The target is the tail terminator from Corynebacterium lizhenjunii.

Target sequence: MITAIEIVQAGLDGLVHVPVTHHVPRVRPERFVRVDQGPPREITPVADQALVIIQVYAPDDAAGEEWAIETSGLIHGALAHRWFEMGERVFGWEVSQGPHPFPDPDVPDCVRWQLSGTLLFSPTSAG

Starting minibinder: SRLERAFFKALAEIRREAAEAGLPFPDPVMRAYVAGLEAAEEDEDDDEEEAEIRRMLIWMFRVILEFRERQRRRQ

Co-folded model of the target and the binder:
């Protein structure tokens, strides 16, 4: 069984050139993308849906914020318009919230931009 | 399962055809595929298991198409 997080991480790996993680890393890169999900719901024998939350972290300076805006926009566009290029197990994406600033109070020296949506995907796998 | 294999085989063919036609999305090919299955349902059914798989495929692809339709209603 494959999770929505794993599918999105795999799809973003070819799109962004920074770490894509499920957790905030203990040793933080200057720039990284975090992927989280809500509980999946089975819709058909081959398809689940789940809320996915994507957060883009960068240094709290002008260059970092510009990169975070650009990167969150890139991810948003790929999910909204090119979802089928993220893998054969991705069947659709419905935007919930577009990219917006969403500060992380536990990481005050970073800017954070967030986006979210519902992923329609197949969790079926040999392993 | 047979159903899962049939679904992913059909999806792969739909995606390949859409790519060859230069389409930005597989949706038009998927809609044509579903319409073909619905037409076959009317004309002949030799096997109850085949008919059941066909009905399930119609439903499963319609779920995807309906999900996609909600997105497209935005301008």
């Amino acid at each position: 069984m494959i999770t929505a997080i794993e599918i999105v991480q795999a799809g973003l790996d070819g799109l962004v050139h920074v770490p894509v993680t499920h957790h905030v890393p203990r040793v933080r890169p200057e720039r990284f993308v975090r992927v989280d999900q809500g509980p999946p719901r089975e819709i058909t024998p081959v398809a689940d849906q789940a809320l996915v939350i994507i957060q883009v972290y960068a240094p709290d300076d002008a260059a970092g914020e510009e990169w975070a805006i650009e990167t969150s926009g890139l991810i948003h566009g790929a999910l909204a318009h090119r979802w089928f290029e993220m893998g054969e197990r991705v069947f659709g994406w419905e935007v919930s919230q577009g990219p917006h600033p969403f500060p992380d109070p536990d990481v005050p020296d970073c800017v954070r931009w967030q986006l979210s949506g519902t992923l329609l995907f197949s969790p079926t796998s040999a392993g | 399962s047979r159903l899962e294999r049939a679904f992913f085989k059909a999806l792969a063919e739909i995606r390949r055809e859409a790519a060859e036609a230069g389409l930005p999305f597989p949706d038009p090919v998927m809609r044509a595929y579903v319409a073909g299955l619905e037409a076959a349902e009317e004309d002949e059914d030799d096997d109850e298991e085949e008919a059941e798989i066909r009905r399930m495929l119609i439903w499963m692809f319609r779920v995807i198409l309906e999900f996609r339709e909600r997105q497209r209603r935005r301008q």

All structures and binding effects described here, however plausible, are computed predictions and not measurements.

## Trial 1

The swaps E4N, F67L, R70G and Q71K together rank far lower than the starting design, which remains the current lead. Originally, binder E4 touches target V46, and binder F67 lies across target G92, W93, E94, T118 and L120. Binder R70 forms a salt bridge with target E94, while binder Q71 hydrogen-bonds to the target's W93 backbone. The variant cannot be placed reliably, and no single swap can be blamed.

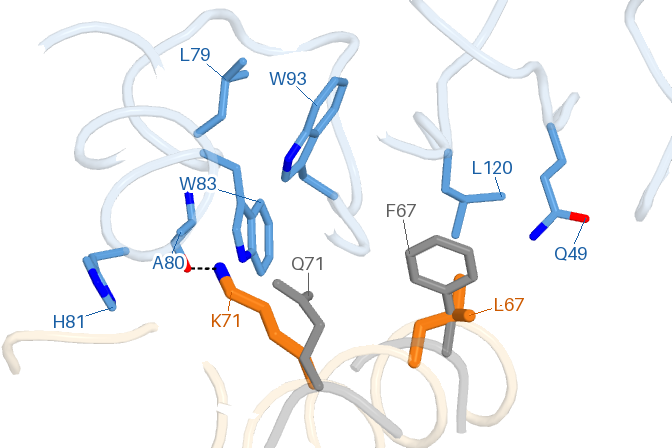
F67L and Q71K near target Q49, W83, W93 and L120, with old side chains gray, new ones orange and target residues blue. Here and below, any dashes link polar atoms that lie close in one sampled model; some don't hold up in repeat predictions, and the text doesn't count them.

## Trial 2

I64P, in binder helix 3, has a positive predicted effect and is carried forward. Isoleucine rests against target F91 and L120, which proline only grazes, and binder L11 also loses touch with F91. However, binder R68 gains a hydrogen bond to the F91 backbone, and binder R15 and V63 reach target E88 and I43, respectively. Proline often bends a helix, so the benefit may come from repositioning other side chains.

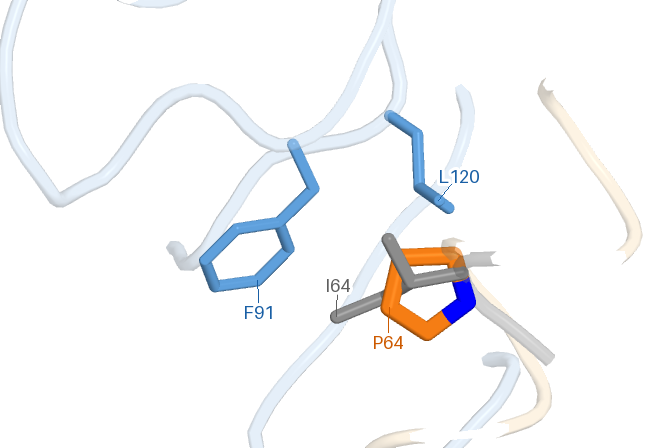
I64P beside target F91 and L120.

## Trial 3

With R15Y, F67M, Q71M and R74L, predicted affinity is much lower than for the current lead. In the lead, binder R15 hydrogen-bonds to the backbone of target F84, and binder F67, Q71 and R74 all meet target E94, the last through a salt bridge. Losing the arginines' polar interactions may help explain why no dependable binding mode emerges.

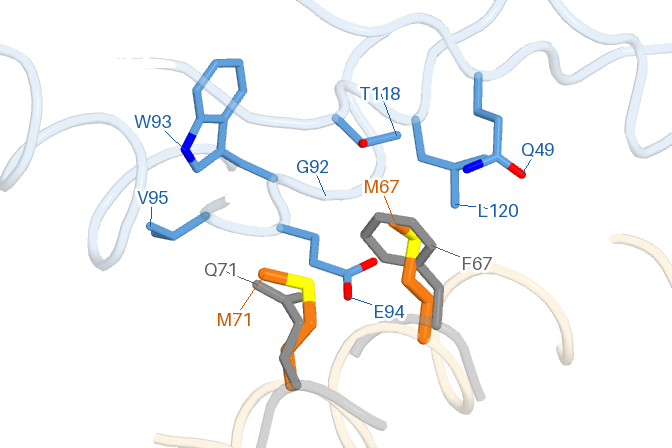
F67M and Q71M with target G92, W93, E94, T118 and L120.

## Trial 4

Combining F8L, V63Y, F67L and R68D has a strongly negative predicted effect. Beforehand, binder F8 touches target V46 and S122, and binder V63 touches target I43 and T44. The swaps remove the aromatic rings at 8 and 67, enlarge position 63, and replace R68 with a side chain unable to donate its hydrogen bond to target F91. Any of these could matter, and the variant's placement is uncertain.

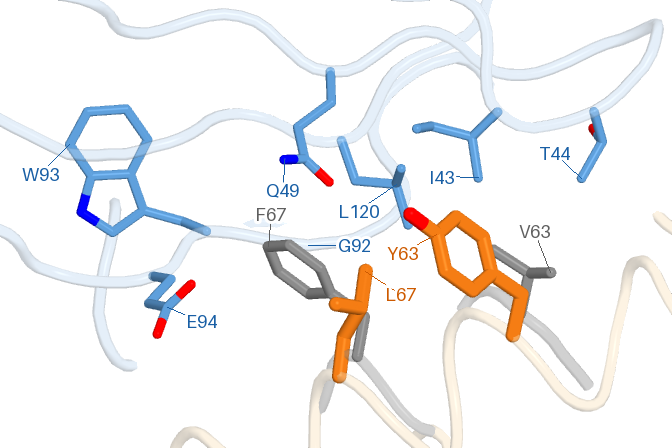
F67L and V63Y, overlaid on the earlier design's pose, near target I43, T44, W93 and L120.

## Trial 5

R15T, in binder helix 1, ranks far lower than the current lead. Arginine hydrogen-bonds to the target's F84 backbone and lies against its E88, whereas threonine makes no lasting contact. The short side chain probably cannot span the gap to the target.

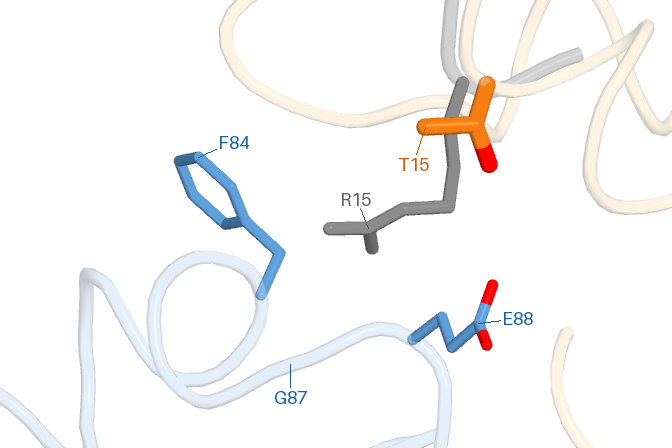
R15T with target F84, G87 and E88.

## Trial 6

The helix 3 swap R68L gives much lower predicted affinity. Leucine still leans on target W83 but loses the hydrogen bond to the target's F91 backbone. Binder L11 and V63 gain contacts with target F91 and L120, while binder F67 and Q71 lose theirs with target T118 and E94. Nonpolar contact alone seems insufficient at position 68.

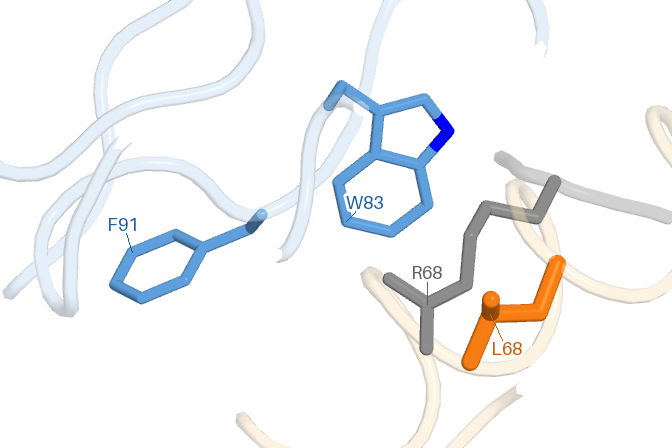
R68L beside target W83 and F91.

## Trial 7

For F8Y, in binder helix 1, the predicted effect is negative. Phenylalanine touches target V46 and S122; tyrosine keeps V46, hydrogen-bonds to S122 and reaches target A126. These added contacts do not explain the decline, though taking the hydroxyl out of water may cost more than its bond returns.

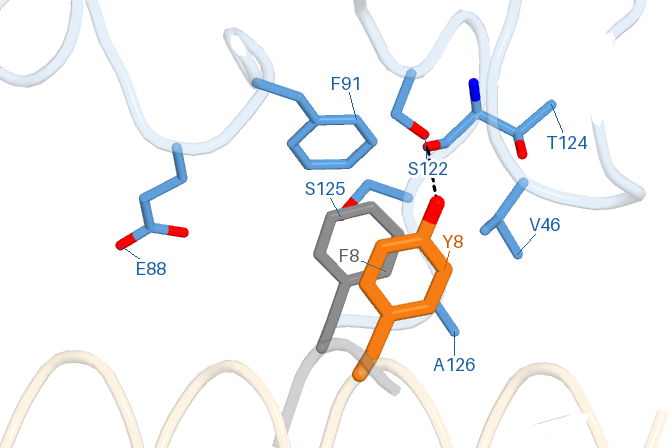
F8Y among target V46, F91, S122 and A126.

## Trial 8

P24F, in the loop after binder helix 1, ranks far lower than the current lead. The proline only brushes target F84, and the variant has no reliable bound arrangement. So little contact hardly explains the drop; proline's rigidity may shape the loop, or the bulky ring may not fit.

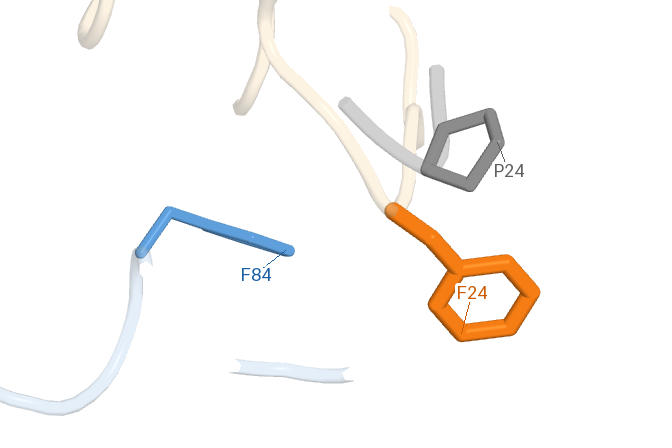
P24F next to target F84.

## Trial 9

F25N, in the same loop, gives higher predicted affinity and joins I64P in the current lead. Phenylalanine contacts H81, W83 and F84 on a target helix, while asparagine touches only F84. Elsewhere, binder E4 gains contact with target T124, and binder V63 leaves target I43. A smaller, polar residue may let the loop settle more comfortably despite covering less of the helix.

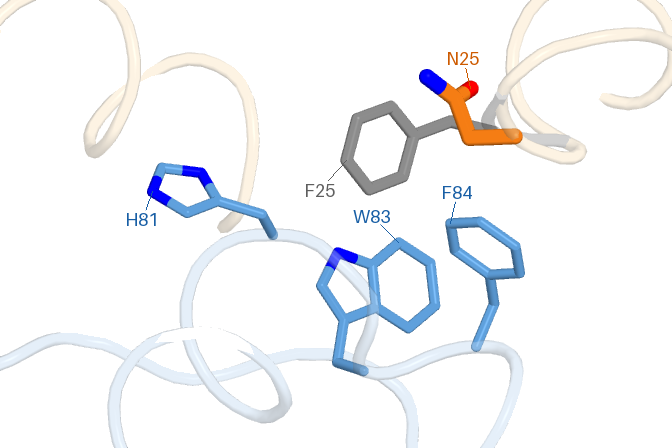
F25N with target H81, W83 and F84.

## Trial 10

The predicted effect of F67H alone is strongly negative. In the current lead, this helix 3 phenylalanine covers target strand residues G92, W93, E94 and L120; with histidine, the binder's position becomes uncertain. Glycine's lack of a side chain likely leaves a flat patch that suits a broad nonpolar ring better than a smaller, polar one.

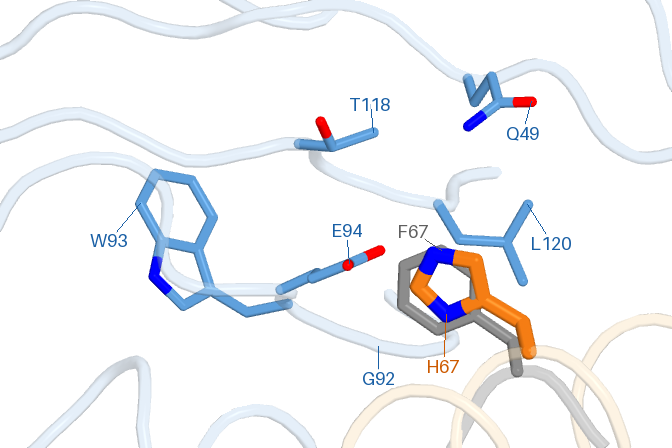
F67H with target G92, W93, E94, T118 and L120.

## Trial 11

E4R leaves predicted affinity about the same and is not kept. Both residues touch target V46 and T124, but arginine lacks glutamate's hydrogen bond to T124, and binder F8 loses contact with target F91. Tolerance of the reversal suggests that the sign of the charge matters little at this end of helix 1.

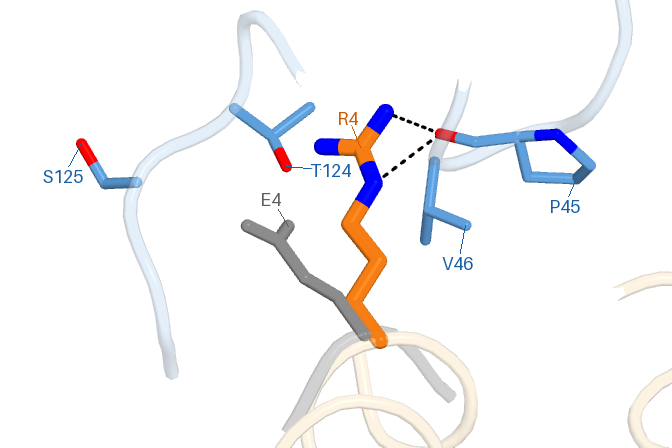
E4R near target P45, V46, T124 and S125.

## Trial 12

With R68Q, the design ranks lower than the current lead. Glutamine stays against target W83 and hydrogen-bonds to it, and binder V63 regains target I43, but the bond to the target's F91 backbone disappears. Leucine also forfeits that bond, which supports the inference that it is part of arginine's advantage.

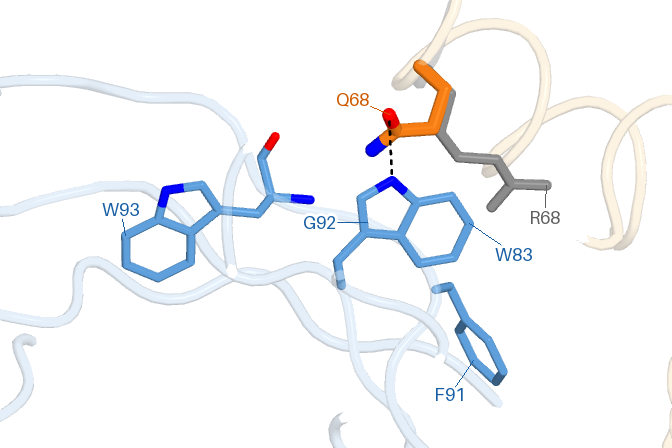
R68Q with target W83, F91, G92 and W93.

## Trial 13

Together, P28E, M30G, W59Y and F61L have a positive predicted effect, and all enter the current lead. Binder W59 rests on target T44 and P45; Y59 keeps T44 and hydrogen-bonds to the target's I43 backbone. The other swapped positions make no persistent target contact before or after. Binder R15 shifts its packing from target E88 to F84 and adds hydrogen bonds to the target backbone at G87 and V90, while binder F8 leaves target V46. The new bonds may account for the gain, but no swap is tested alone.

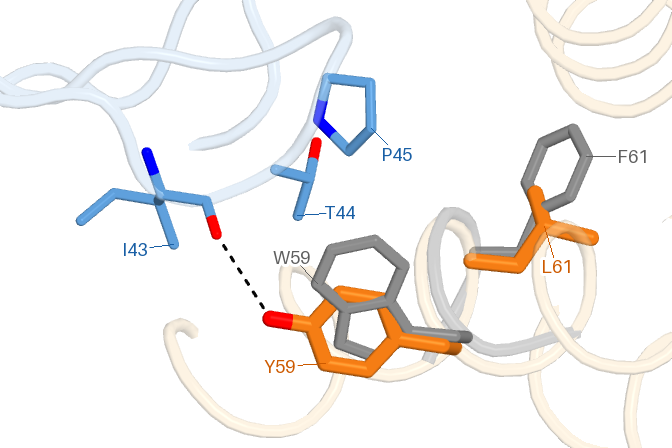
W59Y and F61L, shown with target I43, T44 and P45.

## Trial 14

A variant carrying F8M, R15M, F67L and Q71W ranks far lower. In the current lead, binder F8 meets target F91 and S122, and binder F67 and Q71 sit around target E94. Methionine's side chain cannot reproduce binder R15's bonds to the target backbone at F84, G87 and V90. No trustworthy complex is predicted; the earlier single swaps make positions 15 and 67 plausible contributors.

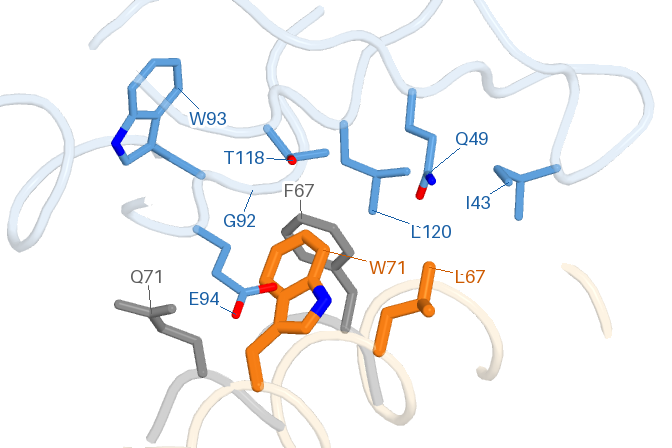
F67L and Q71W near target G92, W93, E94 and L120.

## Trial 15

Predicted affinity is much lower after E4I, F7M, F8Y and L11I, all in helix 1. In the current lead, binder F7, F8 and L11 gather around target F91, and binder E4 hydrogen-bonds to target T124. Reshaping this largely nonpolar face may spoil its fit, although the new contacts cannot be assigned with confidence.

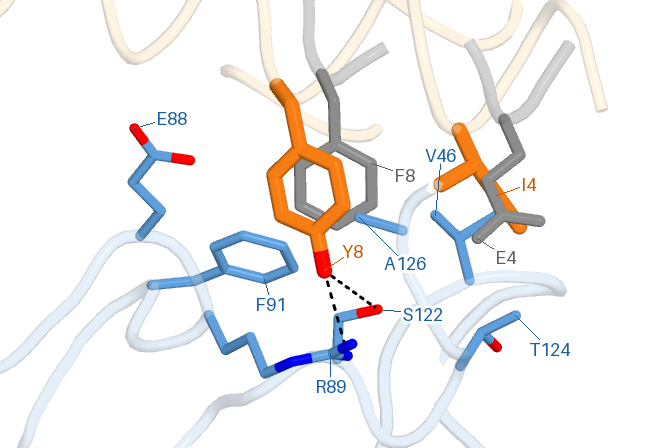
F8Y and E4I with target V46, F91, S122 and T124.

## Trial 16

The loop swap N25M has a large negative predicted effect. Methionine keeps asparagine's contact with target F84 and adds target W83, but binder R15 loses both its packing and its backbone hydrogen bond at F84. Like phenylalanine, it fares worse than asparagine, suggesting that nonpolar bulk is unhelpful here, in this case perhaps by disturbing R15.

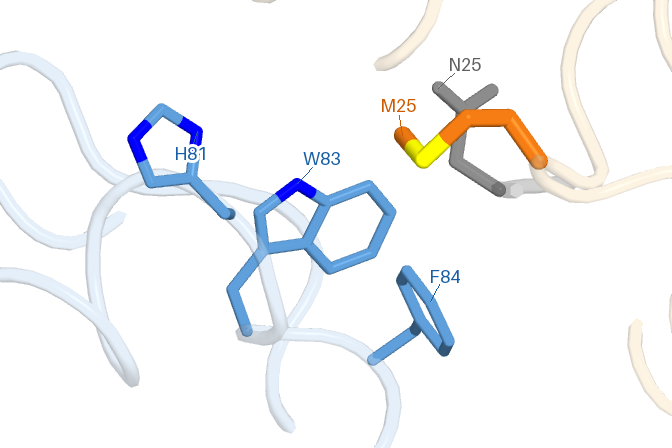
N25M beside target H81, W83 and F84.

## Trial 17

The set F7R, N25D, V63G and P64K ranks far lower than the current lead. Before the swaps, binder F7 touches target V46 and F91, binder N25 target F84, binder V63 target T44, and binder P64 target F91 and L120. The variant finds no well-defined placement. Charges facing nonpolar surfaces and a helix-loosening glycine are possible causes that this trial cannot separate.

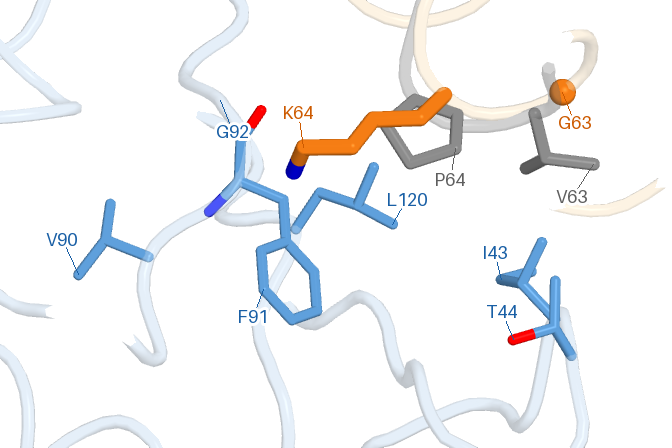
P64K and V63G, overlaid on the earlier design's pose, near target I43, T44, F91 and L120.

## What the predictions favor

The best design comes from trial 13 and ranks far higher than the start, carrying F25N, P28E, M30G, W59Y, F61L and I64P. Its interface is predicted with confidence.

Final sequence: SRLERAFFKALAEIRREAAEAGLPNPDEVGRAYVAGLEAAEEDEDDDEEEAEIRRMLIYMLRVPLEFRERQRRRQ

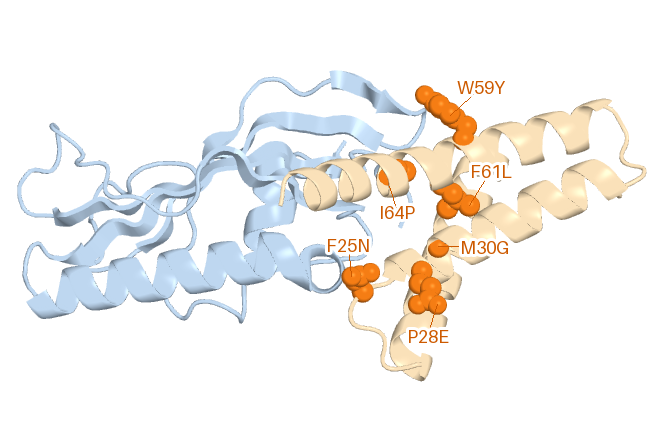
The final complex, with the target pale blue, the binder pale orange and side chains that differ from the start as orange spheres.

The predictions favor a binder that combines nonpolar packing with hydrogen bonds to the target's backbone. Single swaps most clearly support phenylalanine at binder position 67, over the target strands around G92 and L120, and long hydrogen-bond donors at 15 and 68. Binder R15 reaches the target backbone at F84, G87 and V90, and binder R68 reaches it at F91 while resting on target W83.

Around these, nonpolar binder residues F7, F8 and L11 cover target F91, and binder M56 and M60 cover the target's P45–V46 loop. Proline is preferred to isoleucine at binder position 64, and small, polar asparagine is preferred at 25. Binder Y59 adds a backbone bond at target I43, though its benefit is seen only alongside other swaps, and position 4 accepts either charge.

The predictions argue against shortening the arginines at 15 and 68, putting histidine at 67, adding a hydroxyl to F8, or placing bulky nonpolar residues at binder loop positions 24 and 25. Every trial that replaces several contacting residues at once ranks far lower, and extra contacts alone do not ensure higher predicted affinity.